# Shaping a nanobody against FtsK

The target is FtsK from Bacillaceae, a protein that moves DNA during bacterial cell division, and the sequence used here may represent a single domain. The site combines helical surface with neighbouring loops and presents both nonpolar and charged side chains.

Target sequence: MLSWIELSEKETEKYYEEAKQCVIAMQAASVTMIQRRFRIGYRSAKMIIDRLEKNGVISPYNGKDPRKVLIKE

Starting nanobody (VHH) sequence: QVQLQESGGGLVQPGGSLRLSCAASGGTSDDYYMSWVRQAPGEGREWVSSISDDGSDTFYADSVKGRFTIARDNVKNTLYLLMDSLKSDDTAVYYCAKLDLSPGQPLRKHWGQGTQVTVSS

Here is the predicted structure of the unmutated complex.
């Protein structure tokens, strides 16, 4: 029933720390970058981005400006 | 193997402008973000700006926003930094960096040799 949610959670757990390092190194956060780096779907990449935001790595999205990376390299 | 060569640095008065170039060669051109990073004497490295592989996303440090413009020419494999309204605080060695985001590869960052920018009256 919710297997796609479980799949997204598994991929997030698998890739989160590497994604965090990529975002910090680049000083940029993009769902597309995450999708391409790890060959994962939009839903999983979005979940990684949301977790980065929740954990204070990147700023909240305000609908207009690019997200800021809150941890310096 | 990736090679990066910066050029365009020099001595300029406050309020002046410069255009830095970074010629990239070698390697494959898949999934690379490129960046400018600068280092002033006695300080750590400071990220300046990044651009996505197709040029659609650009990112700037607050200290340069509105004054610097990052651009790339994928036909020439060249990264640019257009610097306007230069201040003494912009004095630094400017490095071009290429971040290899290829899937299934370790995260790798390639650096150029740097070009000196000096803003002095």
């Amino acid at each position: 029933m919710l297997s796609w949610i479980e799949l997204s959670e598994k991929e997030t757990e698998k890739y989160y720390e590497e994604a965090k390092q990529c975002v910090i190194a680049m000083q940029a956060a993009s769902v597309t970058m995450i999708q391409r780096r790890f060959r994962i779907g939009y839903r999983s990449a979005k979940m990684i981005i949301d977790r980065l935001e929740k954990n204070g790595v990147i700023s909240p999205y305000n609908g207009k400006d690019p997200r800021k990376v809150l941890i310096k390299e | 193997q990736v090679q990066l060569q910066e050029s365009g640095g020099g001595l300029v008065q406050p309020g002046g402008s410069l255009r830095l170039s970074c010629a990239a060669s070698g390697g494959t051109s898949d999934d690379y973000y490129m960046s400018w990073v600068r280092q002033a004497p006695g300080e750590g490295r400071e990220w300046v700006s990044s651009i996505s592989d197709d040029g659609s996303d650009t990112f700037y440090a607050d200290s340069v926003k509105g004054r610097f413009t990052i651009a790339r020419d994928n036909v020439k494999n060249t990264l640019y930094l257009l610097m306007d309204s230069l201040k003494s605080d912009d004095t630094a060695v400017y490095y071009c960096a290429k971040l290899d985001l290829s899937p299934g590869q370790p995260l790798r960052k390639h650096w150029g040799q740097g070009t000196q920018v000096t803003v002095s009256s």

Numbering runs sequentially along each chain and follows no antibody scheme. All structures and binding effects here are computed predictions, with no experimental measurement behind them.

## 1. Glutamine at position 103

What happens with glutamine in place of Pro103, in the binder's CDR3 loop? This candidate is predicted to bind worse than the starting design, which remains the running best. Proline rests against the target's Arg37 and Arg39, whereas the glutamine version cannot be placed reliably. The ring may supply both a compact contact surface and a useful restraint on the loop.

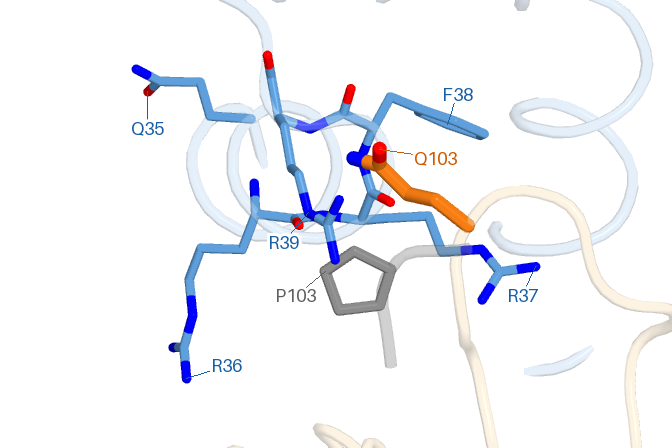
Glutamine (orange) in place of Pro103 (gray), overlaid on the earlier design's pose, with target residues Gln35 to Arg39 in blue. These views use one predicted model apiece and draw its polar contacts as dashes; the text follows the consensus of the predictions, so the two can differ.

## 2. Aspartate at position 102

How about aspartate in place of Ser102, next door? Predicted binding is stronger, and this becomes the running best. Either residue hydrogen-bonds through its backbone to the target's Arg37, and the binder's Leu107 now also leans on that arginine. A negative charge plausibly suits this arginine-rich patch, although no new salt bridge appears.

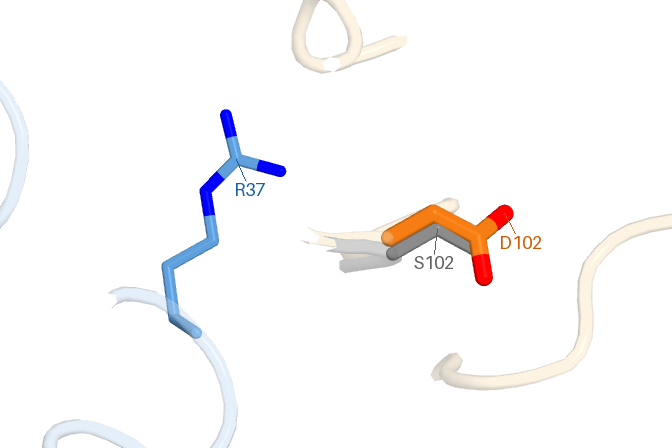
Aspartate in place of Ser102, beside the target's Arg37.

## 3. Isoleucine at position 109

Can CDR3 take isoleucine in place of Lys109? Predicted affinity is far lower, so lysine stays. It donates a hydrogen bond to the backbone of the target's Ala25 and forms a salt bridge with the target's Glu73. Isoleucine's hydrocarbon side chain can do neither, which may explain why no dependable complex emerges.

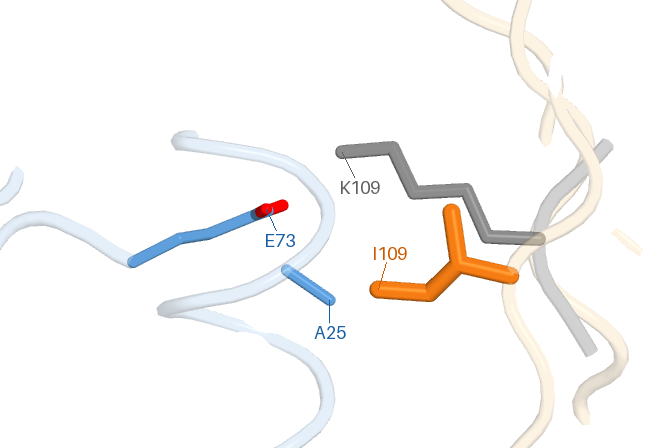
Isoleucine in place of Lys109, with the target's Ala25 and Glu73.

## 4. Tryptophan at position 101

What does tryptophan in place of Leu101 do to CDR3? The substitution is predicted to be strongly deleterious and is dropped. In the running best, leucine touches the target's Met26 while its backbone hydrogen-bonds to Arg37. The candidate's binding arrangement is uncertain, but the large indole ring may simply not fit here.

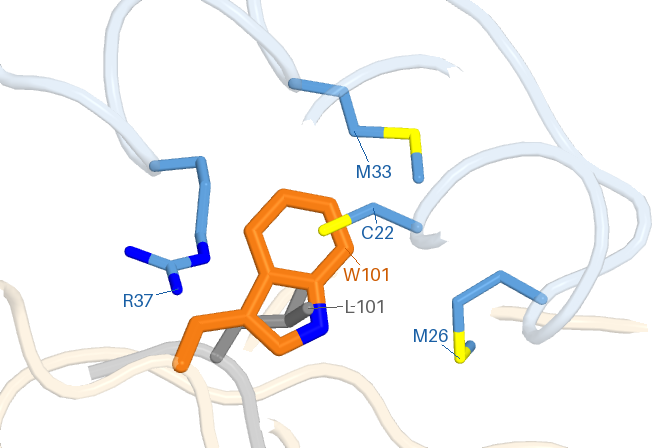
Tryptophan in place of Leu101, among the target's Cys22, Met26, Met33 and Arg37.

## 5. Arginine at position 50

Turning to CDR2, how does arginine in place of Ser50 fare? It is predicted to bind worse, and serine is kept. Serine's hydrogen bond to the backbone of the target's Met26 gives way to arginine packing against Met26 and Ala28. The binder's Asp62 also ends up near the target's Asp65, suggesting that the added bulk shifts the interface and brings like charges together.

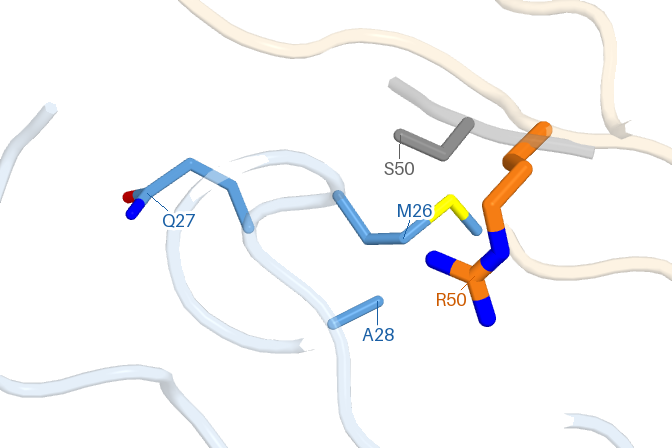
Arginine in place of Ser50, with the target's Met26, Gln27 and Ala28.

## 6. Glutamate at position 53

Does glutamate in place of Asp53, also in CDR2, make a difference? Predicted binding is about the same, and the running best keeps aspartate. Aspartate forms a salt bridge with the target's Arg36, which the longer glutamate only grazes. That bridge may contribute little overall, as often happens when water competes for the charges.

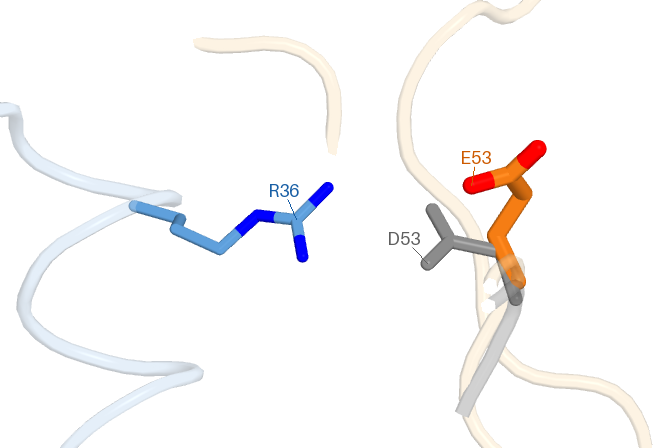
Glutamate in place of Asp53, near the target's Arg36.

## 7. Threonine at position 31

What follows from threonine in place of Asp31, in CDR1? Predicted affinity is higher, and the substitution is carried forward. A salt bridge to the target's Arg36 becomes a packing contact, and the binder's Tyr33 gains contact with the target's Ala28. Since the binder's Asp53 already pairs with Arg36, a small neutral neighbour may serve better than another acid.

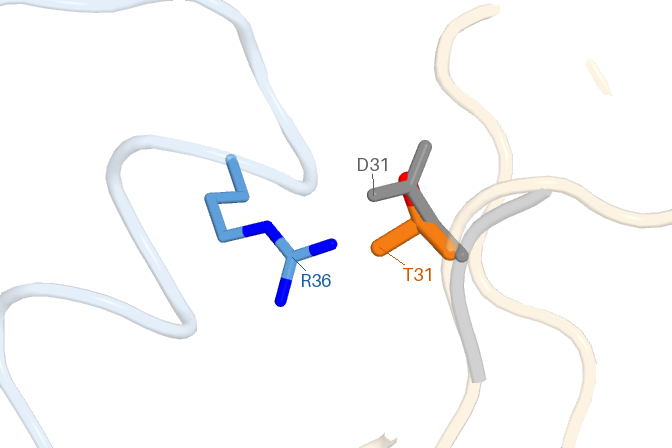
Threonine in place of Asp31, beside the target's Arg36.

## 8. Arginine at position 50, alongside Thr31

With Thr31 now in the binder, what comes of arginine in place of Ser50? Predicted binding is again weaker, and the running best stands. As before, packing against the target's Met26 and Ala28 replaces the hydrogen bond, and the binder's Asp62 approaches the target's Asp65. This time the binder's Tyr33 and Phe59 also lose touch with Ala28, so arginine seems to crowd out its neighbours.

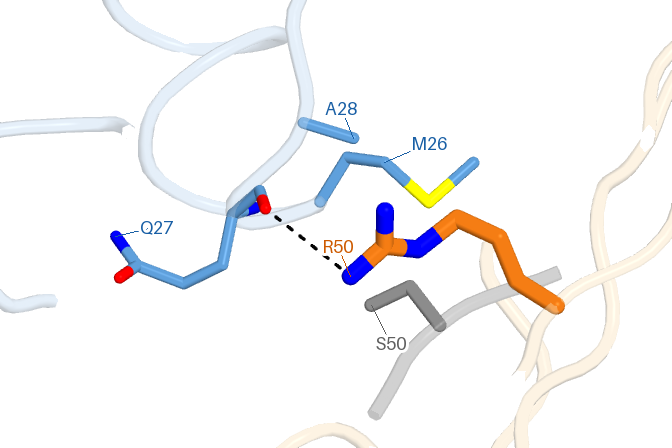
Arginine in place of Ser50, shown against the target's Met26, Gln27 and Ala28.

## 9. Phenylalanine at position 101

How does CDR3 respond to phenylalanine in place of Leu101? The candidate is predicted to bind far worse and is set aside. Leucine here contacts the target's Met26 and Met33, while phenylalanine contacts Cys22, Met33 and Arg37 and keeps the backbone hydrogen bond to Arg37. The binder's Tyr33 loses contact with the target's Ala28. The flat ring may fit awkwardly, though these changes hardly explain so large a drop.

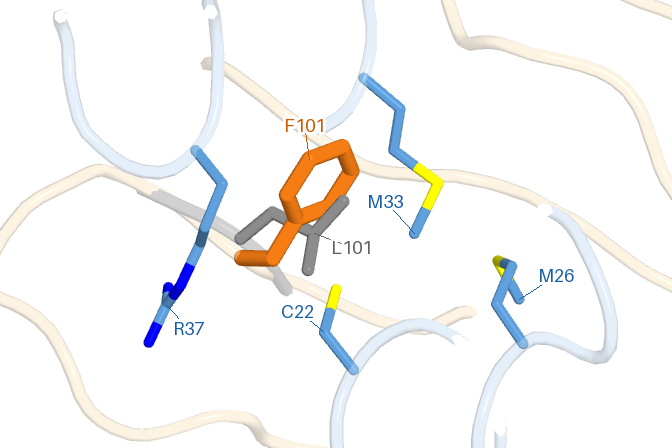
Phenylalanine in place of Leu101, with the target's Cys22, Met26, Met33 and Arg37.

## 10. Glycine at position 50

What would you expect from glycine in place of Ser50, in CDR2? It is predicted to be beneficial and joins the running best. Glycine makes no lasting target contact, so serine's hydrogen bond to the backbone of the target's Met26 disappears. The binder's Tyr33 and framework Trp47 now bond to that backbone instead, although its Leu99 loses contact with Met26. Removing the side chain probably lets the aromatic neighbours settle in, which also fits arginine's poor showing.

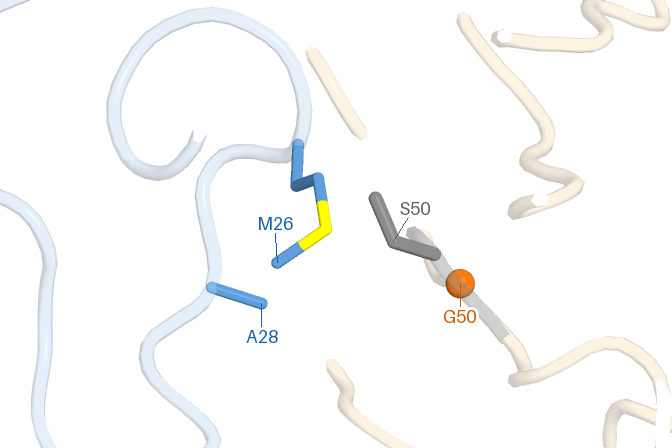
Glycine in place of Ser50, near the target's Met26 and Ala28.

## 11. Proline at position 102

Back in CDR3, what is the effect of proline in place of Asp102? Predicted affinity is lower, so aspartate remains. The backbone hydrogen bond from this position to the target's Arg37 survives. However, the binder's Leu101 loses its own bond to Arg37, and its Lys109 loses the bond to the target's Ala25. Proline may distort the loop, besides removing a helpful charge.

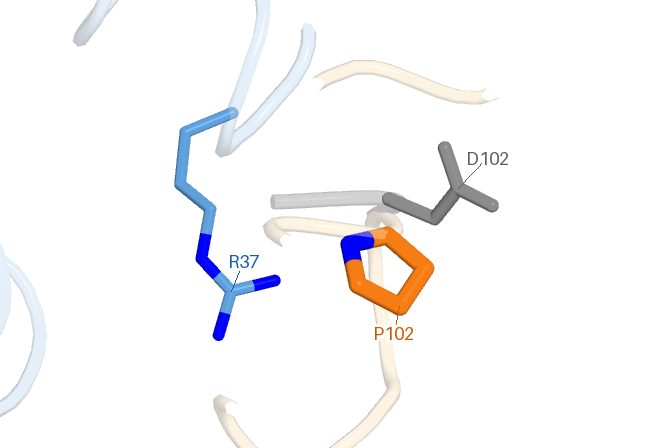
Proline in place of Asp102, beside the target's Arg37.

## 12. Glycine at position 105

How does glycine in place of Gln105, further along CDR3, compare? The substitution is predicted to be neutral and is not adopted. Both residues hydrogen-bond to the target's Arg37 through the binder's main chain. Glycine retains those atoms, which suggests that the glutamine side chain adds little.

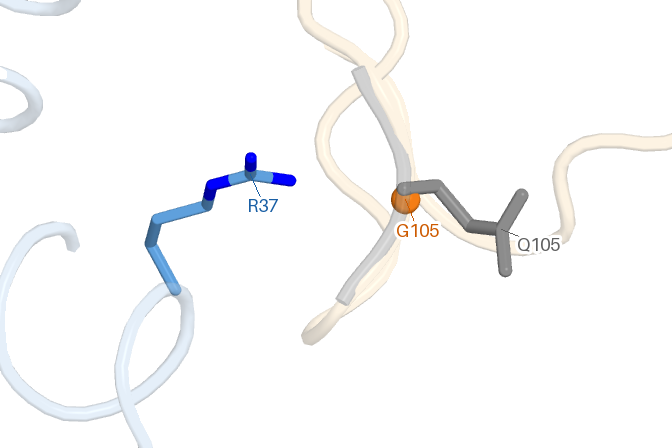
Glycine in place of Gln105, with the target's Arg37.

## 13. Glutamate at position 101

What about glutamate in place of Leu101? Predicted binding is far weaker, leaving the running best unchanged. Leucine now lies against the target's Arg37 and bonds to it through the backbone, while glutamate yields no trustworthy arrangement. Despite the nearby arginine, this position also faces the target's methionines, where stripping water from a carboxylate is probably costly.

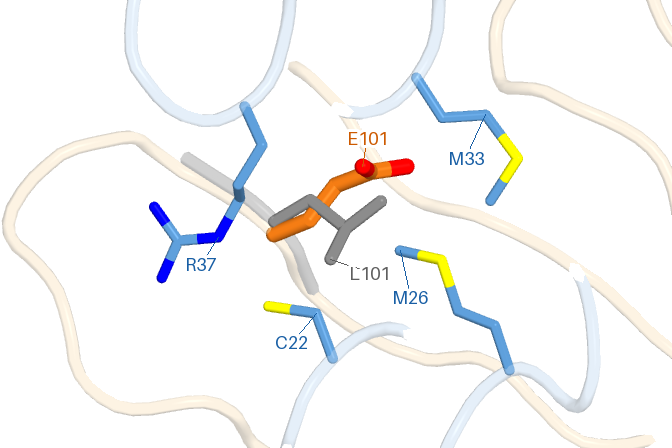
Glutamate in place of Leu101, among the target's Cys22, Met26, Met33 and Arg37.

## 14. Tyrosine at position 52

Where does tyrosine in place of Ser52, in CDR2, leave the design? It is predicted to bind worse, and serine stays. Serine only brushes the target's Met33, whereas tyrosine packs against it. The added contact does not explain the result, though accommodating the ring may carry a cost of its own.

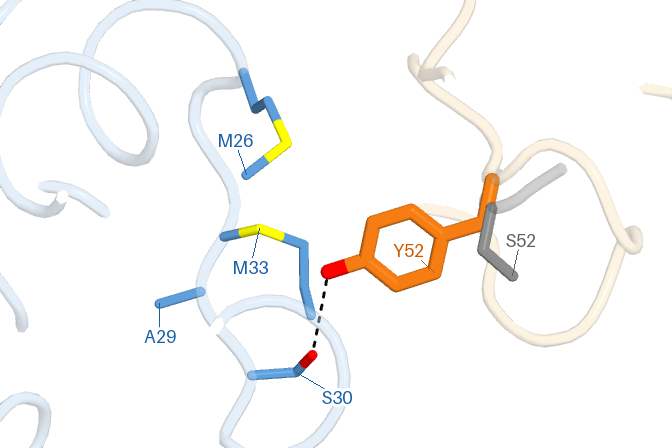
Tyrosine in place of Ser52, with the target's Met26, Ala29, Ser30 and Met33.

## 15. Aspartate at position 101

Does a shorter acid, aspartate in place of Leu101, behave differently? Its predicted affinity is also far below that of the running best, so leucine is retained. Leucine's packing and backbone bond with the target's Arg37 cannot be compared with new contacts, because the candidate has no reliable placement. With both acids and both aromatics faring so poorly, the position appears to need nonpolar character and moderate size together.

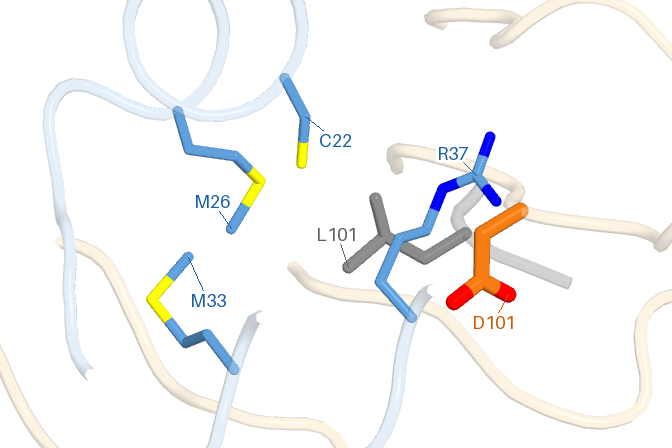
Aspartate in place of Leu101, near the target's Cys22, Met26, Met33 and Arg37.

## 16. Tryptophan at position 103

What does tryptophan in place of Pro103 bring to CDR3? It is predicted to be deleterious and is not kept. Proline sits against the target's Arg37 and Arg39. Tryptophan contacts Phe38 and Arg39 instead and hydrogen-bonds to the backbone of Phe38. Taken with the glutamine result, this suggests that proline's shaping of the loop, or its fit against Arg37, outweighs the new contacts.

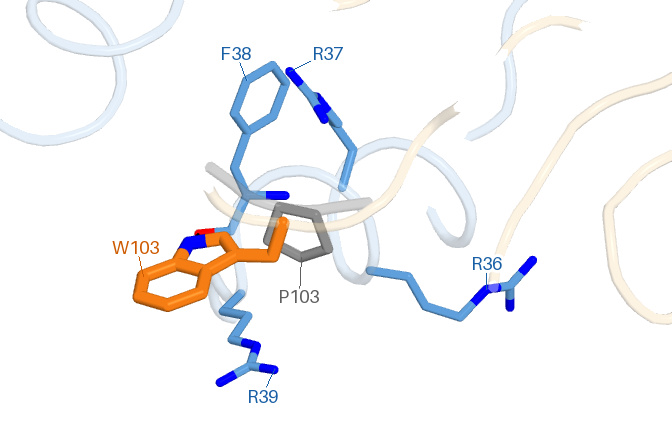
Tryptophan in place of Pro103, with the target's Arg36, Arg37, Phe38 and Arg39.

## 17. Arginine at position 109

And arginine in place of Lys109? Predicted affinity is essentially unchanged, and lysine stays in the running best. Arginine preserves the hydrogen bond to the backbone of the target's Ala25 and the salt bridge with Glu73, while its packing moves from Glu73 to Ala25. Set beside isoleucine, this points to a need for a long, positively charged hydrogen-bond donor.

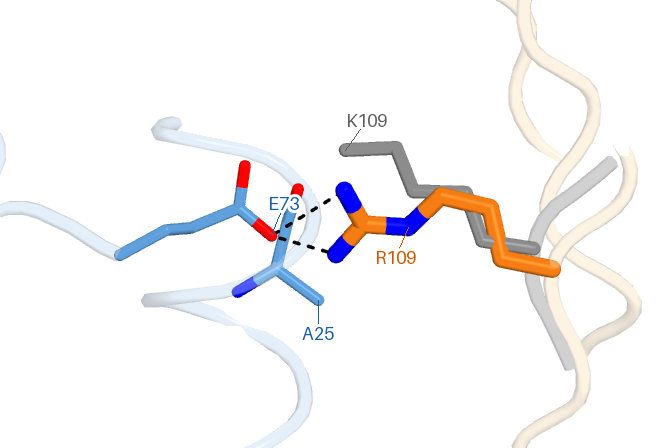
Arginine in place of Lys109, with the target's Ala25 and Glu73.

## The resulting design

The best design overall is candidate 10, with threonine in place of Asp31, glycine in place of Ser50 and aspartate in place of Ser102. It is predicted to bind far better than the start, and its interface is modelled with confidence.

Final sequence: QVQLQESGGGLVQPGGSLRLSCAASGGTSDTYYMSWVRQAPGEGREWVSGISDDGSDTFYADSVKGRFTIARDNVKNTLYLLMDSLKSDDTAVYYCAKLDLDPGQPLRKHWGQGTQVTVSS

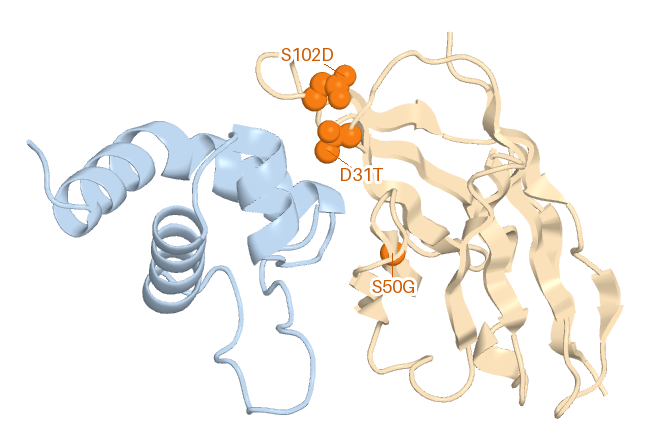
The whole final complex, with the target pale blue, the binder pale orange and the side chains that differ from the start as orange spheres.

## What this target wants

The predictions favour a CDR3 whose backbone hydrogen-bonds to the target's Arg37 from positions 101, 102 and 105. Among the residues tried, they prefer leucine at 101, aspartate at 102 and proline at 103, while the side chain at 105 appears dispensable. At binder position 109, either lysine or arginine serves to reach the target's Ala25 and Glu73.

Elsewhere they favour small binder residues: threonine at 31 against the target's Arg36, serine at 52, and glycine at 50, which seems to give the binder's Tyr33 and Trp47 access to the target's Met26 backbone. Either acid is acceptable at 53. The predictions weigh against bulk at 50 or 52, proline at 102 and replacing the proline at 103, and most heavily against aromatic or acidic side chains at 101 or a nonpolar one at 109.